The target is an HTH hxlR-type domain-containing protein from Pseudomonadota: MGVIHTLGVYGRLRHADIGRRMHGVTQRMLTRTLKQLERDGLVRRYDLVEMPPRVEYELTEMGTELLIRMIPLWTWVVEKSAEFRLSREEYDSRPVEKNSWQA

The starting design is an 88-residue minibinder: NDDDDEAGERLDPPLQAFAHDIVIFYLRKKRRHGNTDAVERPIARFLGAIAKLDRRLRRLVRRLRRAFRRGDKRRFHEAAKRILEVLQ

Predicted complex (target, then binder):
Amino acid sequence: MGVIHTLGVYGRLRHADIGRRMHGVTQRMLTRTLKQLERDGLVRRYDLVEMPPRVEYELTEMGTELLIRMIPLWTWVVEKSAEFRLSREEYDSRPVEKNSWQA
Amino acid sequence: NDDDDEAGERLDPPLQAFAHDIVIFYLRKKRRHGNTDAVERPIARFLGAIAKLDRRLRRLVRRLRRAFRRGDKRRFHEAAKRILEVLQ
Repeated sequence: MGVIHTLGVYGRLRHADIGRRMHGVTQRMLTRTLKQLERDGLVRRYDLVEMPPRVEYELTEMGTELLIRMIPLWTWVVEKSAEFRLSREEYDSRPVEKNSWQA
Repeated sequence: NDDDDEAGERLDPPLQAFAHDIVIFYLRKKRRHGNTDAVERPIARFLGAIAKLDRRLRRLVRRLRRAFRRGDKRRFHEAAKRILEVLQ
């Protein structure tokens, strides 16, 4: 689940909360991604004046639109799931690589 | 593909998509009655694709759509959770 999806689902979150909901991402990778998304206008950063200082993020309107436009891509993946499975099964059971004749 | 580790964030596309559907449900709740064809049509098509995967999912998607039309958040989340369980 990527940064865009995480913020889309949970709304405005702190950096640590985003990281906690994303598997396999380091803090450095998350910071870099958030900076890029902010630079591209897809995420908004809030620097809250608190002790300790607090930073939160949320999707902009454009970030939300991007998330919505990604739905058709996921739909295509689902529609192709049977074809992916057939291709995978055909590959995994293929005698070509092993071609060990037993007759 | 690839014979590698299929990667990171793409391991659960159906889960991501259902998380996205939940967000849209909440956004539509805030709007209450607005025109959201740009959001609803992609969602309807996605749910249609999920429903074609098997008969159990088709039944759950119908339940999900009914709950959405009625604004029934509890039944919506319940159906979405069950769909995610089937997809895993």

The site is largely helical, with a mostly nonpolar patch formed by target I68, I71, W74, T75 and V78. The starting binder covers it with helix 3: V39 rests on I68, P42 on I71, F46 on I71, W74 and T75, and A49, I50 and L53 on V78. All structures and outcomes here are computed predictions, and none comes from an experiment. Changes always refer to binder residues.

The first design carries I43W + F46S, and predicted binding is reduced relative to the start. I43 only grazes target I71, whereas F46 covers the middle of the patch. The variant cannot be placed reliably, and either the added bulk or the lost ring could be responsible.

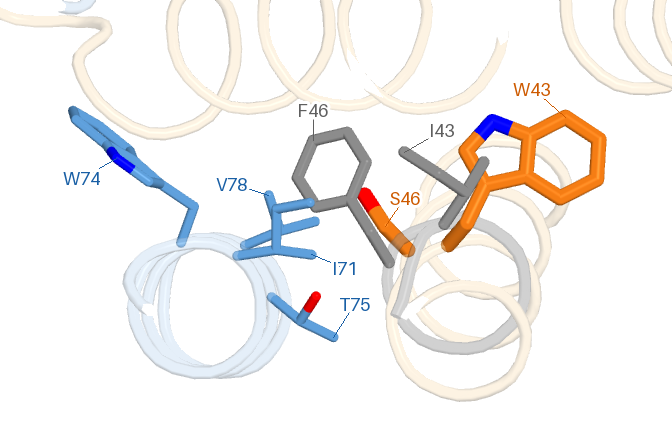
I43W + F46S near target I71, W74, T75 and V78, with old side chains gray, new ones orange and target residues blue. In every panel, a dashed line is a polar contact in that particular model; a bond that most other predictions lack is treated as absent in the text.

A49V is also expected to hurt. The alanine sits against target V78, and with valine the binder has no dependable placement. The contacts do not explain why this modest nonpolar addition fares poorly.

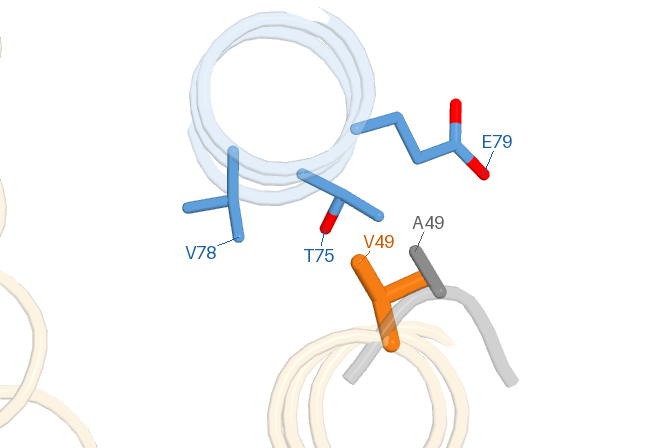
A49V beside target T75, V78 and E79.

With V23A, the modelled interaction gets weaker. V23, in helix 2, has no lasting contact with the target, and the variant's position is uncertain. Trimming it may loosen the binder's own packing.

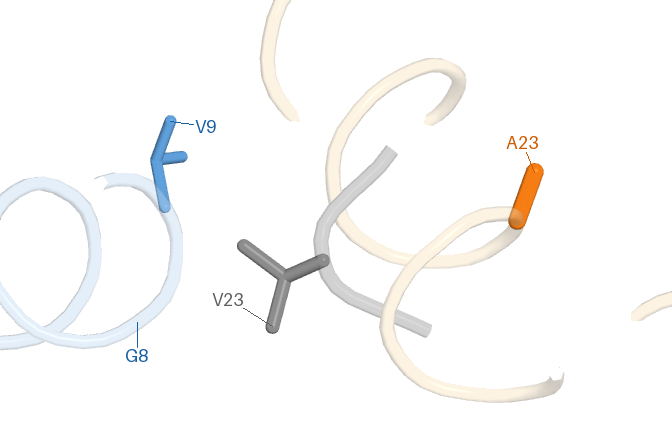
V23A, laid onto the earlier design's pose, with target G8 and V9.

L27R + R45M lowers predicted affinity. L27 makes no consistent target contact, while R45 brushes target T75 and E79. The pair adds a charge to helix 2 and removes one from helix 3, but no trustworthy complex emerges, and the effects cannot be separated.

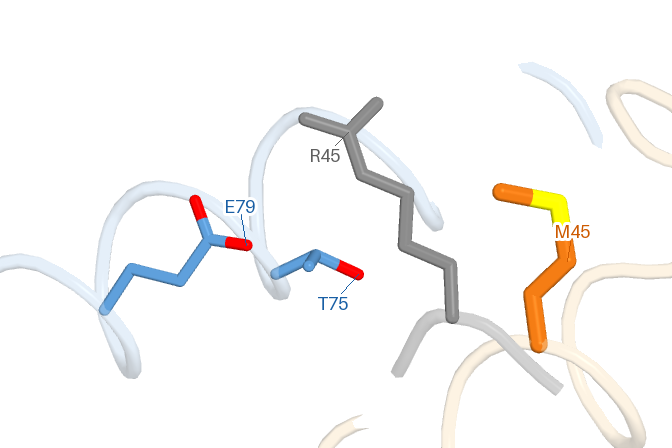
R45M, overlaid on the earlier design's pose, near target T75 and E79.

The design with I43V + A49I is predicted to bind far more tightly than the start. Position 43 still only skims target I71, but I49 reaches target E79 as well as V78. The binder also shifts: I50 and L53 lose their packing against V78, and helix 2 engages, with D21 hydrogen bonding to target H5 and F25 lying against target T64 and I68. Recruiting a second helix plausibly explains the gain, though neither change can be credited alone. Both are carried forward in what is now the best design so far.

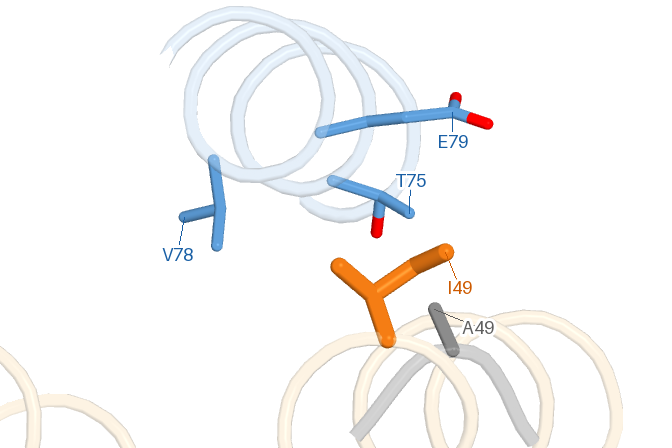
A49I with target T75, V78 and E79.

Adding H20R improves predicted binding, and the change is kept. Neither histidine nor arginine at this helix 2 position holds a contact with the target, so the interface offers no direct explanation. Arginine's greater preference for helices is one possibility.

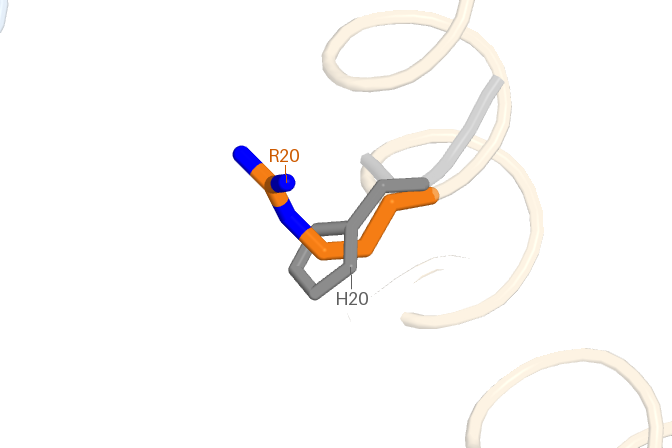
H20R, with no target residue close enough to be drawn.

L53R leaves predicted binding essentially unchanged. Leucine scarcely reaches target V78, whereas arginine lies against it and hydrogen bonds to its backbone and to target S81. Those bonds may only repay the cost of ordering a flexible side chain and displacing water. L53 stays.

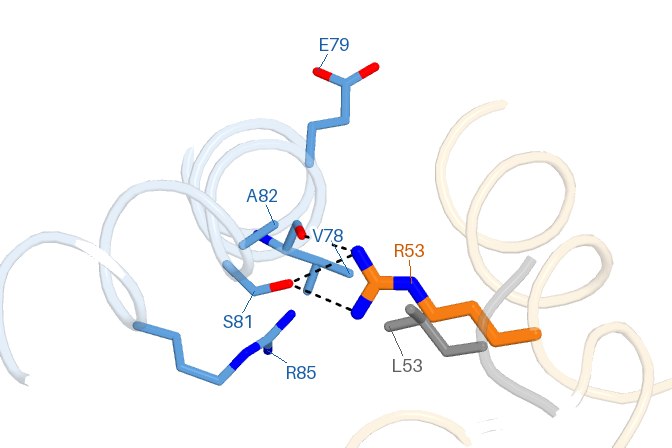
L53R among target V78, E79, S81, A82 and R85.

F25S + F46S makes the modelled interaction much weaker. In the best design so far, F25 nestles among target G8, T64, L67, I68 and I71, and F46 rests on target T75. With serines, no reliable arrangement is found, probably because both contacting helices lose a large nonpolar surface at once.

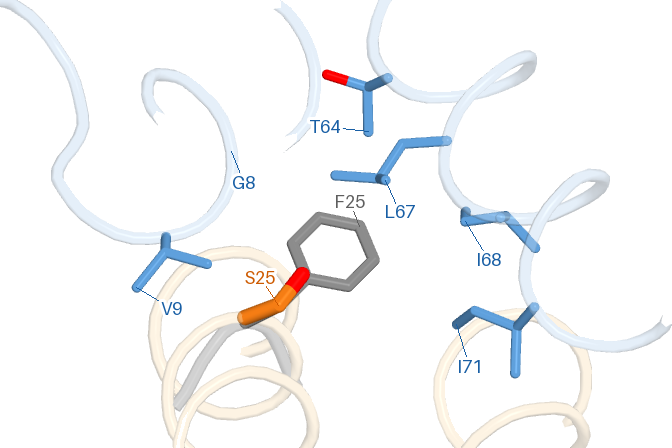
F25S, laid onto the earlier design's pose, with target G8, V9, T64, L67, I68 and I71.

Predicted affinity is higher with K29Y. The lysine, in helix 2, leans on target I68; tyrosine keeps that contact and extends to target T64. Binder H33 also gains a hydrogen bond to target E61. A broad, rigid ring likely covers this helical surface better than a flexible charged chain. K29Y joins the best design so far.

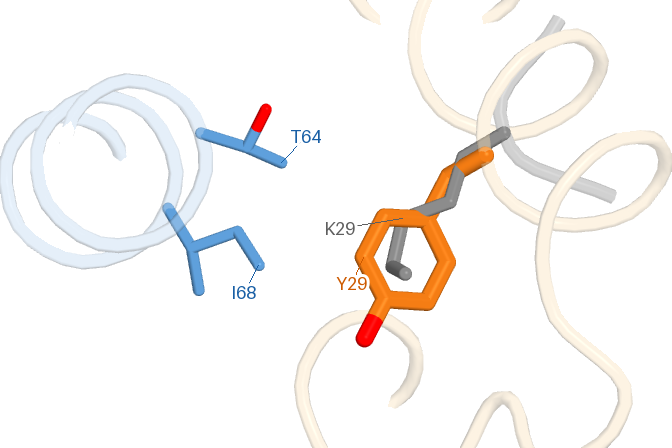
K29Y against target T64 and I68.

F46V is expected to hurt badly. Valine still touches target I71 and T75, as phenylalanine does, while binder F18 trades target H5 for V78. Keeping the same neighbors need not mean covering them equally well: the small branched side chain may fill less space and let helix 2 settle differently.

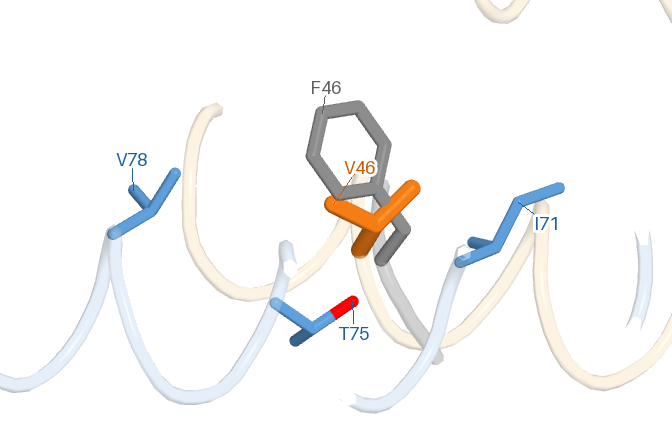
F46V with target I71, T75 and V78.

R28L + F46L sharply reduces predicted binding. R28 lightly touches the target from G8 to R12, and leucine grazes only part of that stretch. L46 keeps target I71 and T75, but binder F18 loses target H5 and binder I22 loses target W74. This fits a need for a ring at 46, although R28L may contribute.

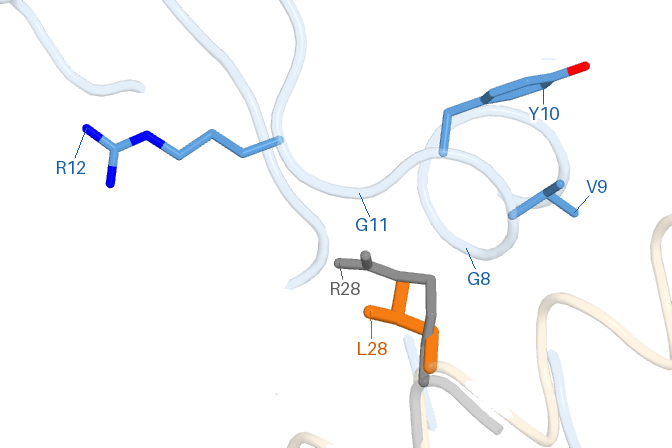
R28L alongside target G8, V9, Y10, G11 and R12.

The D21L design is predicted to bind far more weakly. Leucine still meets target H5 and V9 and adds M1, but it cannot make aspartate's hydrogen bond to H5. Elsewhere, binder R28 settles onto target G11, while binder I22 and F46 both lose target I71. The hydrogen bond may hold the binder in register, a job that extra nonpolar contact does not replace.

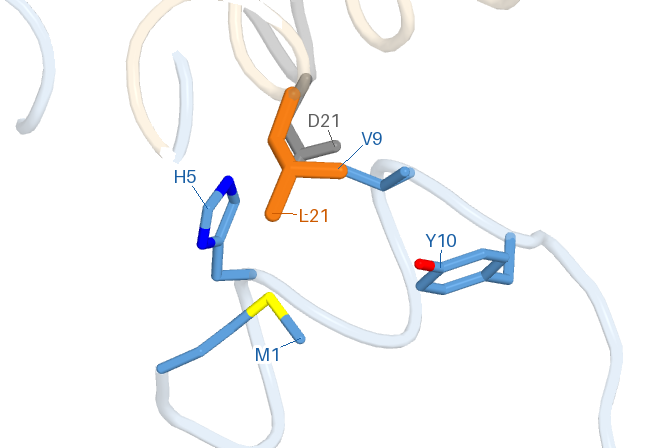
D21L near target M1, H5, V9 and Y10.

With R32N, predicted affinity is about the same. The shorter, neutral asparagine gives up arginine's salt bridge to target E58 and finds no steady partner, and binder F18 loses target H5. The bridge seems to add little, as is common where water competes for the charges. R32 is retained.

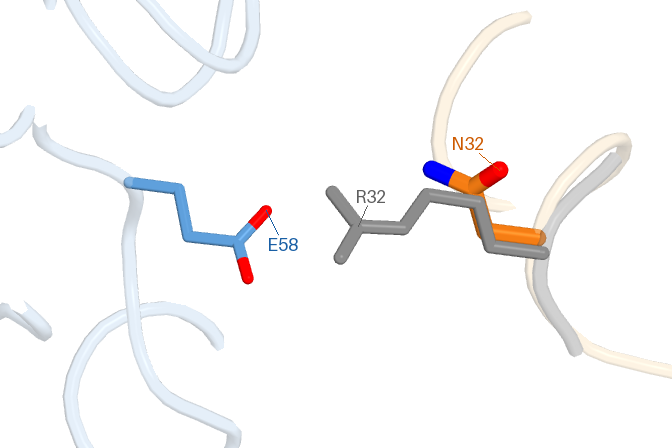
R32N with target E58.

F46Y makes no appreciable difference to predicted binding. Tyrosine preserves the packing on target I71 and T75 and also reaches W74. Set beside valine, this suggests that the large aromatic ring is what matters and that a hydroxyl is tolerated. The best design so far keeps F46.

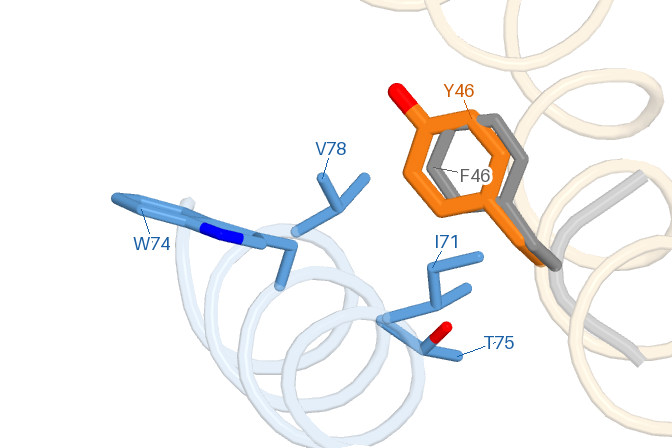
F46Y beside target I71, W74, T75 and V78.

D21L + R28F gives much lower predicted affinity. It removes the hydrogen bond to target H5 and replaces the arginine that skims target G8 to R12, leaving the binder's placement uncertain. D21L alone is already very costly, so this shows only that F28 does not rescue it.

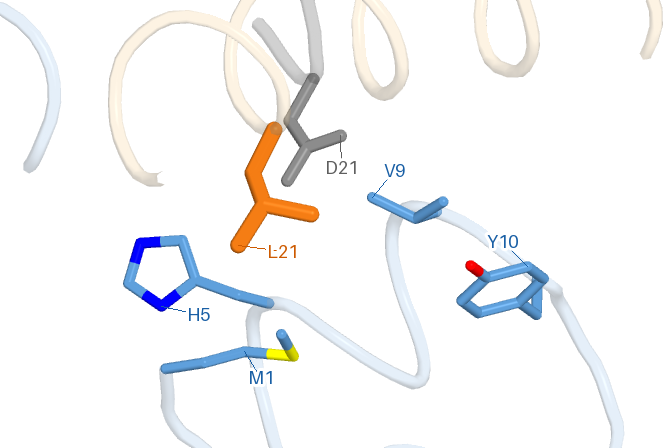
D21L with target M1, H5, V9 and Y10.

The modelled interaction holds steady with H33R. This loop histidine touches and hydrogen bonds to target E61, and arginine forms a salt bridge with the same residue. Either appears to be an adequate partner for the carboxylate, and H33 stays.

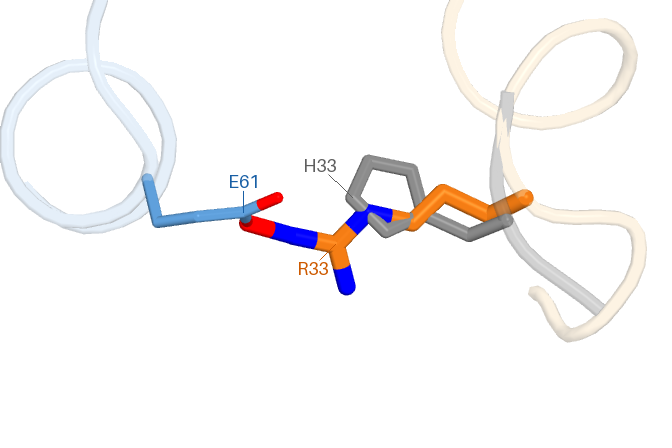
H33R next to target E61.

G8D + R28K leaves predicted binding about where it is and is not carried forward. Binder position 8, in helix 1, has no stable target contact as either residue. K28 rests on target V9 and Y10 in place of arginine's lighter, wider contacts, suggesting that either long, positive side chain serves here.

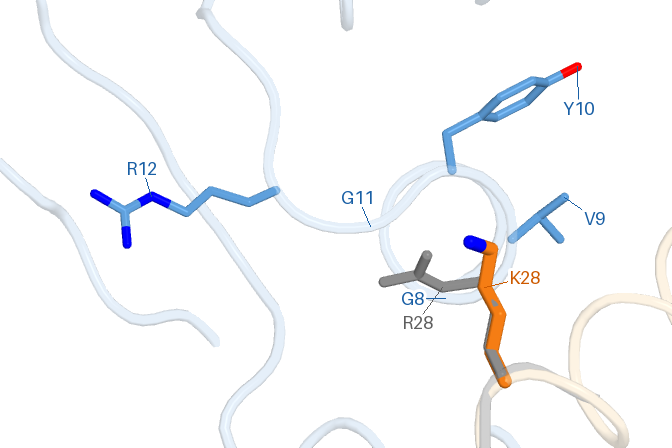
R28K near target G8, V9, Y10, G11 and R12.

The best design overall carries H20R + K29Y + I43V + A49I, has a confidently modelled interface and is predicted to bind far more tightly than the start: NDDDDEAGERLDPPLQAFARDIVIFYLRYKRRHGNTDAVERPVARFLGIIAKLDRRLRRLVRRLRRAFRRGDKRRFHEAAKRILEVLQ

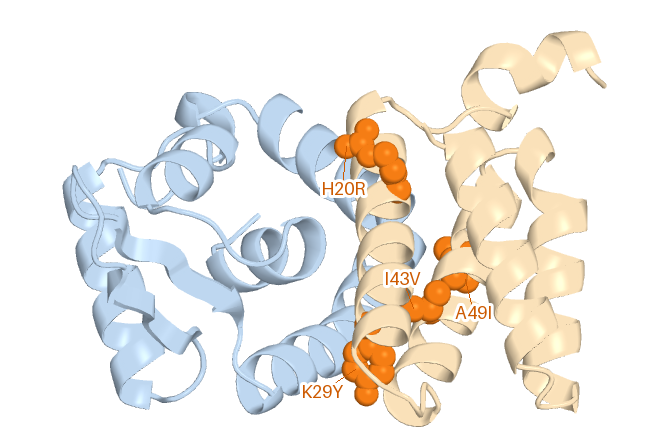
The final complex, with the target pale blue, the binder pale orange and side chains that differ from the start as orange spheres.

The predictions favor a binder that lays two helices across this target's nonpolar surface. On helix 2, they favor aromatic rings at 25 and 29 over target T64 and I68, and a hydrogen-bonding aspartate at 21 facing target H5. Binder L15, F18, I22 and I24 extend the nonpolar packing. On helix 3, they favor phenylalanine or tyrosine at 46 over target I71 and T75, accompanied by binder V39 and P42. They also favor the binder pairing of V43 with I49, the latter covering target T75, V78 and E79.

Away from the contacts, arginine at binder 20 and valine at 23 are preferred, for uncertain reasons. Binder positions 32, 33 and 53 are more forgiving, and gaining or losing polar contacts there barely moves predicted affinity. The changes to avoid are those that strip the central aromatic rings, most clearly at 46, or trade the D21 hydrogen bond for nonpolar bulk.